The target is CutA, a divalent-cation tolerance protein from Verrucomicrobiota. The binding site spans strands, loops and parts of helices, offering aromatic rings, acidic side chains and exposed backbone. The binder is a nanobody, numbered sequentially along its chain, as is the target.

Target sequence: MKLALTTFATQEEAAAVVRQLLEERVIACGTILPPARSLYVWHGKVEDSTESVVLLKTGASRLDDLRERLLALHPYDTPEFVVLDPETASPAYLAWVRQSCGE

Starting nanobody: EVQLVESGGGLVQAGGSLRLSCAASGRSISEYLMGWFRQAPGKERTFVARIKATDGRTYYADSVKGRFTISRDNAKNTVYLQMNSLKPEDTAIYYCAAADAADPHGIFDYWGQGTQVTVSS

Here is the predicted structure of the unmutated complex.
Amino acid sequence: MKLALTTFATQEEAAAVVRQLLEERVIACGTILPPARSLYVWHGKVEDSTESVVLLKTGASRLDDLRERLLALHPYDTPEFVVLDPETASPAYLAWVRQSCGE
Amino acid sequence: EVQLVESGGGLVQAGGSLRLSCAASGRSISEYLMGWFRQAPGKERTFVARIKATDGRTYYADSVKGRFTISRDNAKNTVYLQMNSLKPEDTAIYYCAAADAADPHGIFDYWGQGTQVTVSS
């Protein structure tokens, strides 16, 4: 399985995109974290943005599809899409993830 | 820096229509995720609509979906909000805003001064 991090401006937009990705079976789950602050330098200034962080869980074979669909559906022109490779996952959970993504 | 000026606000009867314009200068709107926000008296500013720079895909708040349409005209460097089937609860100051398309956090750094929309029953 793979994890992917992305961010949205609001909880509502995050939920809408996660719901669509679930319907397309390109993810098993999207966990929307409580609102967070993103601090970063942009054009020489520290920006302070309120965002919703989302952790997407998918099968390894669906990662390219997930990237393409997320980038197409995301409200930002240049959205964050960072992939994490889990060292391990419990066998029953991994089986559920694979089945949910049609693996 | 991009500078934004809204126009087209006014008084309108419930059920009526109004078209807001946002004229941009200094930079091309083709470089920006463009949006409309509104602030009712005594309330926080809330999202209304946005339109992506890269593919023109649009997003709407649930309260305006089906009634409002955001559009852009890059040749005129202008963004529009077509507002149909207006309700008294649409009464607010409407703001145009821009987020740099390259900014991965989508922060709206550039704001217009706002235009008043009043919907009478």

The nanobody's CDR2 lies along the target's Leu73 to Asp77 and reaches its Glu13, while CDR3 covers the target's Tyr40, Trp42 and Glu47. Every structure and outcome here is computed rather than measured. Each trial makes substitutions in the baseline, the best nanobody so far.

What happens with methionine in place of Asp103 and arginine in place of Gly106, both in CDR3? Asp103 hydrogen-bonds to the target's Tyr40 and packs against that ring and Trp42; Gly106 grazes the target's Tyr76. The pair ranks lower and is dropped. Arginine forms a salt bridge with the target's Glu13, but methionine loses the hydrogen bond, and the binder's His105 loses its backbone bond to Tyr76. These losses may outweigh the bridge.

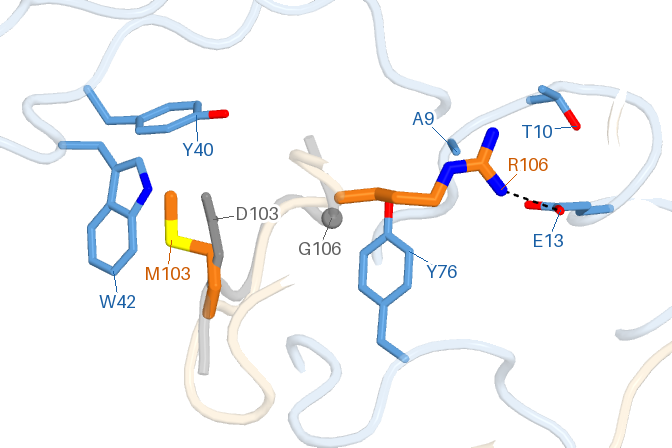
Met103 and Arg106 near the target's Glu13, Tyr40, Trp42 and Tyr76, with old side chains gray, new ones orange and target residues blue. The close-ups each come from a single predicted structure, whose polar contacts are dashed; a bond that most other predictions lack is treated as absent in the text.

How does histidine fare in place of Ala101? This CDR3 alanine rests on the target's Asp77 and hydrogen-bonds through its backbone to Thr78. The calculation disfavors the substitution, so alanine stays. Histidine keeps both contacts, leaving the decline unexplained, though a ring may be too bulky here.

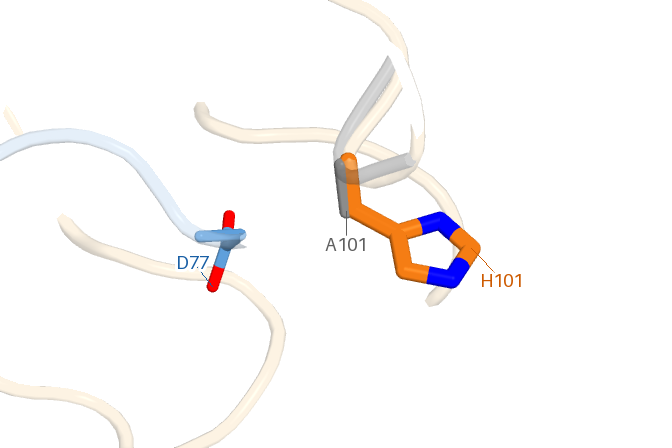
Histidine in place of Ala101, beside the target's Asp77.

What about threonine in place of Ala101, with asparagine in place of Ala53 in CDR2? Both alanines meet the target's Asp77, Ala53 through a backbone hydrogen bond. This design is expected to be a weaker binder and is set aside. Both positions keep their contacts, so the larger side chains apparently add nothing useful, but neither can be blamed alone.

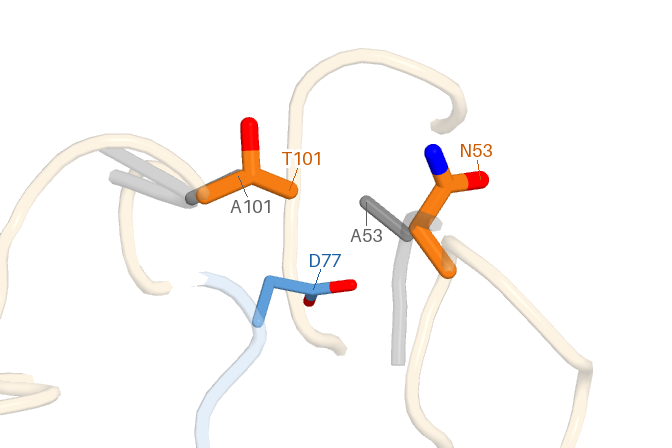
Thr101 and Asn53 with the target's Asp77.

What follows from glycine in place of Arg50, the CDR2 residue that forms a salt bridge with the target's Glu13? It ranks lower, and arginine is retained. Glycine makes no stable contact, and the binder's Lys52, Ala53 and Thr54 all lose contacts with the target's Asp77. The bridge probably helps hold CDR2 in position.

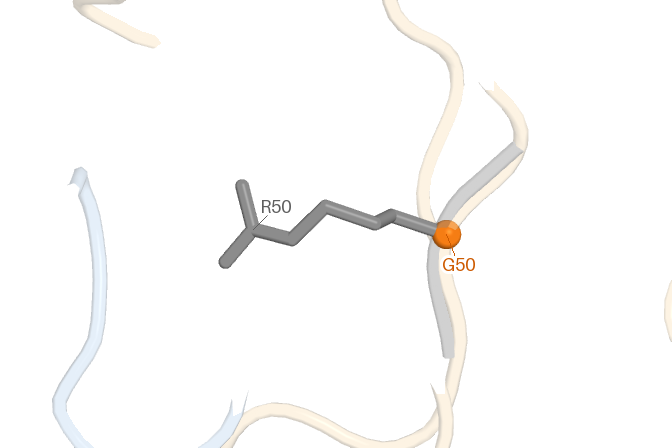
Glycine in place of Arg50, with the old binder laid onto the new pose and no target residue close enough to draw.

How does the nanobody respond to asparagine in place of both Asp55 and Asp103? Asp55, in CDR2, only brushes the target's Ala72, while Asp103 engages the target's Tyr40 and Trp42. The calculation favors the pair, which becomes the baseline. Asn55 hydrogen-bonds to Ala72's backbone, as the binder's Lys52 now does, and Asn103 touches only Trp42. Shedding negative charge plausibly suits this acidic site, and an amide can donate the hydrogen bond that a carboxylate cannot.

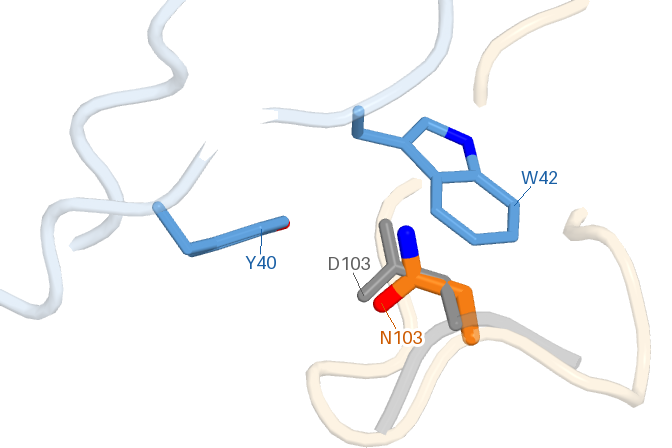
Asparagine in place of Asp103, near the target's Tyr40 and Trp42.

Does anything change with aspartate back in place of Asn103 and alanine in place of Leu33? Asn103 lies against the target's Trp42, and Leu33, in CDR1, against its Tyr76. The ranking is about level, so the baseline stands. Aspartate regains the hydrogen bond to the target's Tyr40, while alanine leaves Tyr76 and the binder's Arg50 loses its bridge. Gains and losses may cancel.

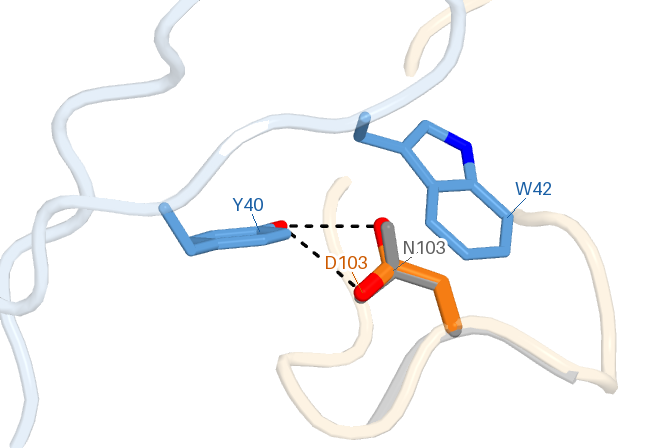
Aspartate in place of Asn103, near the target's Tyr40 and Trp42.

What comes of serine in place of Asn103 and glutamate in place of Pro104? Asn103 contacts the target's Trp42, and the proline lightly touches its Tyr76, Thr78, Glu80 and nearby residues. Predicted binding is weaker, and neither is kept. Serine still meets Trp42, and glutamate packs against Thr78. An added negative charge near Glu80, or the loss of proline's rigidity, could be responsible.

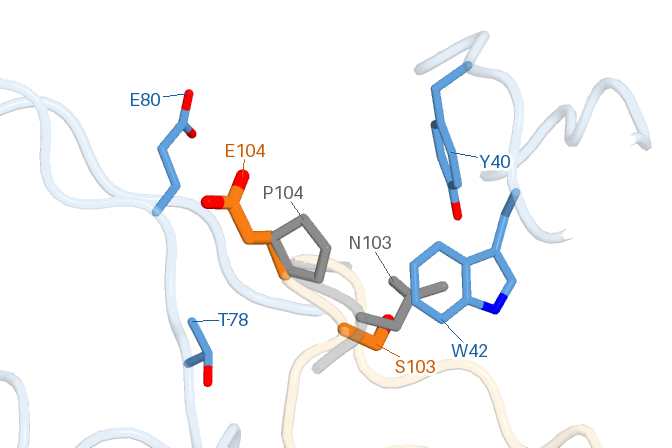
Ser103 and Glu104 with the target's Tyr40, Trp42, Thr78 and Glu80.

Where does valine in place of Asn103 lead, together with phenylalanine in place of Arg57? Asn103 sits on the target's Trp42, and Arg57, in CDR2, on its Leu73. The design ranks far lower and is discarded. The complex cannot be modelled with confidence, so there are no dependable contacts to show which hydrophobic substitution matters.

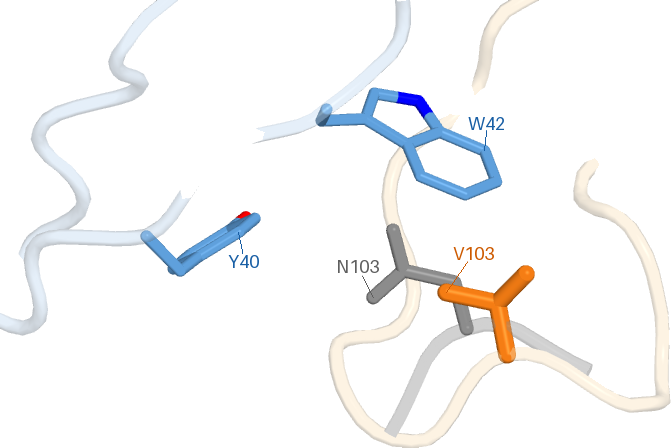
Valine in place of Asn103, with the target's Tyr40 and Trp42.

And isoleucine in place of Leu33, with threonine in place of Arg57? The old residues pack against the target's Tyr76 and Leu73, respectively. The calculation disfavors this pair, leaving the baseline unchanged. Isoleucine preserves the Tyr76 contact, but threonine leaves Leu73 and merely skims the target's Ala72. Arginine's reach may be what is missed.

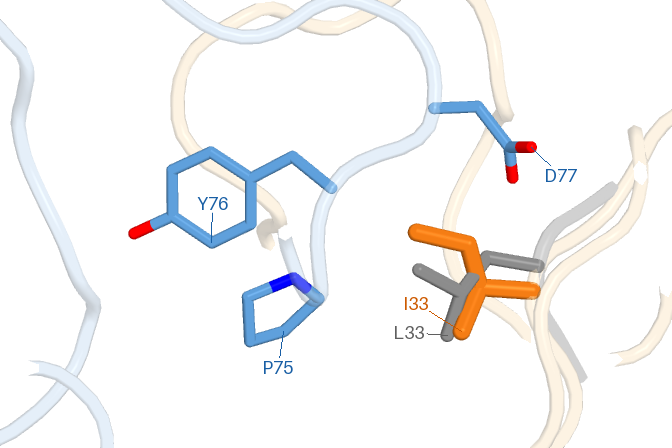
Isoleucine in place of Leu33, near the target's Pro75, Tyr76 and Asp77.

What does leucine do in place of Asn55, which hydrogen-bonds to the backbone of the target's Ala72? A weaker binder is expected, so asparagine remains. Leucine finds no lasting contact, and the binder's Lys52 also loses its bond to Ala72. Since leucine is similar in size and likewise uncharged, the amide's hydrogen bonding seems to be what counts.

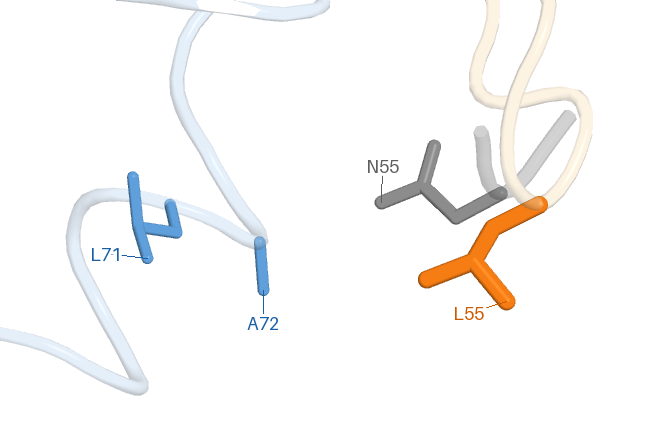
Leucine in place of Asn55, near the target's Leu71 and Ala72.

How do tyrosine in place of Pro104 and serine in place of Gly106 compare? Both original residues lightly touch the target's loop around Tyr76. The result ranks lower and is not carried forward. Tyrosine packs against the target's Thr78 and serine against Tyr76, yet proline and glycine have unusual backbone preferences, and CDR3's shape may depend on them.

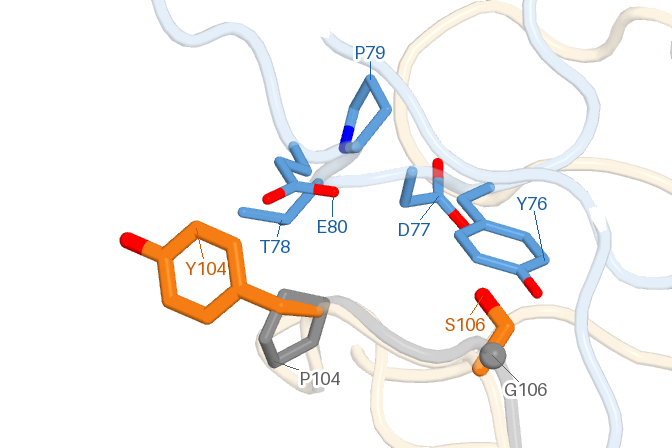
Tyr104 and Ser106 along the target's loop from Tyr76 to Glu80.

What is the effect of isoleucine in place of Asp109? This CDR3 aspartate hydrogen-bonds to the target's Trp42 but sits near the like charge of its Glu47. The calculation shows little preference, and aspartate stays. Isoleucine makes only glancing contacts, while the binder's Asp100 takes up a hydrogen bond to Trp42. Relieving the repulsion may simply offset the lost contact.

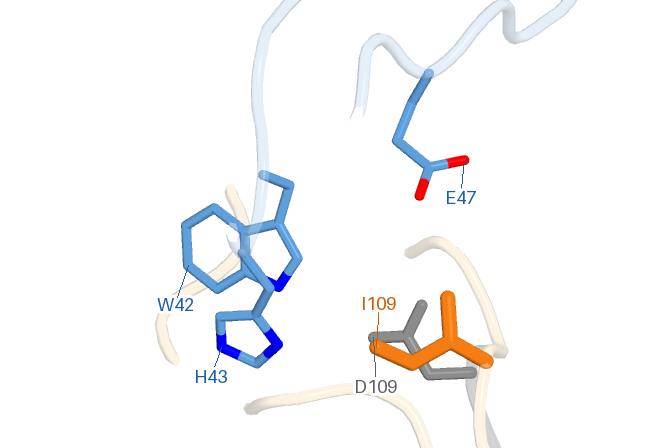
Isoleucine in place of Asp109, near the target's Trp42, His43 and Glu47.

What about leucine in place of Ala102 and lysine in place of Ile107? In CDR3, Ala102 grazes the target's Trp42 and Thr78, and Ile107 packs against its Glu47. The pair ranks higher and forms the new baseline. Leucine's contacts stay faint, whereas lysine keeps the packing and adds a salt bridge to Glu47. That charge pairing is the likelier cause, although it is not tested alone.

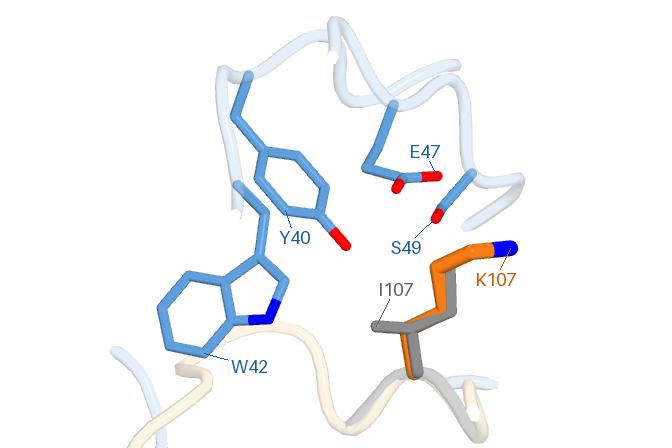
Lysine in place of Ile107, with the target's Tyr40, Trp42, Glu47 and Ser49.

How does tyrosine in place of Pro104 fare by itself on this baseline? The proline still brushes the target's Thr7, Tyr76 and Thr78 to Glu80. The substitution is disfavored by the calculation, and proline is kept. Tyrosine again packs against Thr78, suggesting that proline's compact, rigid ring is worth more than a firmer contact.

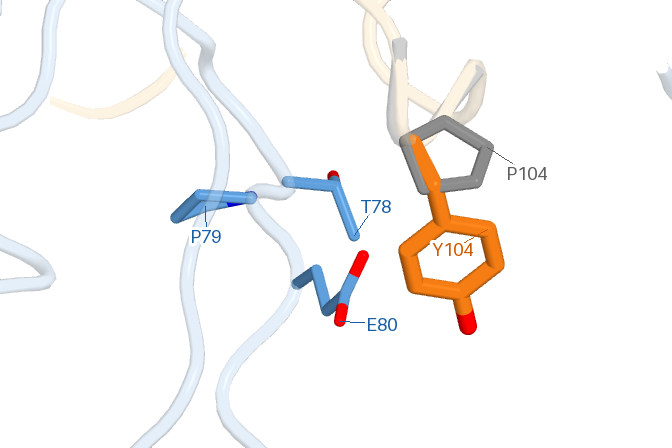
Tyrosine in place of Pro104, beside the target's Thr78, Pro79 and Glu80.

Does serine in place of Asp100, a CDR3 residue lying against the target's Trp42, make a difference? Predicted binding is about the same, so the baseline holds. Serine packs against the same ring, implying that the charge matters little here.

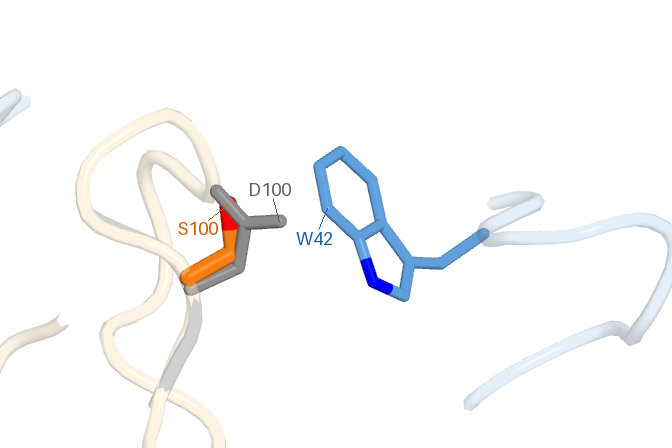
Serine in place of Asp100, beside the target's Trp42.

What happens with lysine in place of Arg50, the salt-bridge partner of the target's Glu13? This design is expected to be a stronger binder and is adopted. The bridge persists, so the contacts do not explain the gain; the slimmer lysine may simply fit more easily.

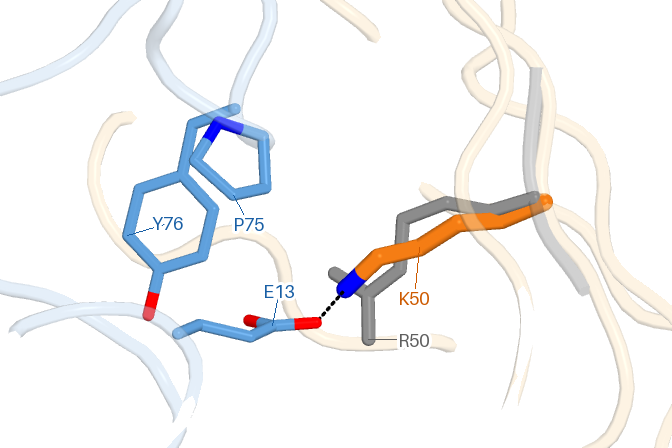
Lysine in place of Arg50, with the target's Glu13, Pro75 and Tyr76.

That design is the best overall, carrying Lys50, Asn55, Leu102, Asn103 and Lys107. It ranks far higher than the starting nanobody, and its interface is predicted with confidence.

Final nanobody: EVQLVESGGGLVQAGGSLRLSCAASGRSISEYLMGWFRQAPGKERTFVAKIKATNGRTYYADSVKGRFTISRDNAKNTVYLQMNSLKPEDTAIYYCAAADALNPHGKFDYWGQGTQVTVSS

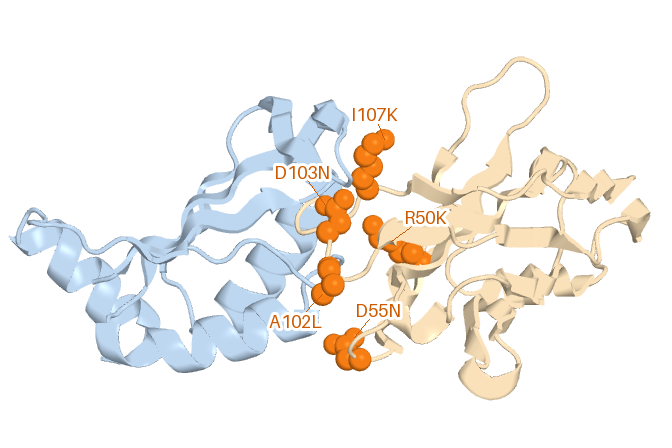
The whole final complex, with the target pale blue, the binder pale orange and the side chains that differ from the start as orange spheres.

For this target, the predictions favor positive charges facing its glutamates: lysine at binder position 50 for Glu13 and, probably, at 107 for Glu47. They favor hydrogen bonds to the target's backbone from Leu71 to His74, supplied by the binder's Lys52, Asn55 and Tyr59, with Ala53 and Thr54 holding the target's Asp77. In CDR3, they favor small alanine at 101, proline at 104, and asparagine or perhaps aspartate at 103 against the target's Trp42. The binder's His105, never varied, ties together the target's Tyr40, Glu51 and Tyr76.

Binder positions 100 and 109 appear tolerant. The predictions argue against removing the side chain at 50, putting a hydrophobe at 55, enlarging 101 or replacing Pro104. Replacing Arg57 or Gly106 also looks risky, though that evidence comes only from paired substitutions.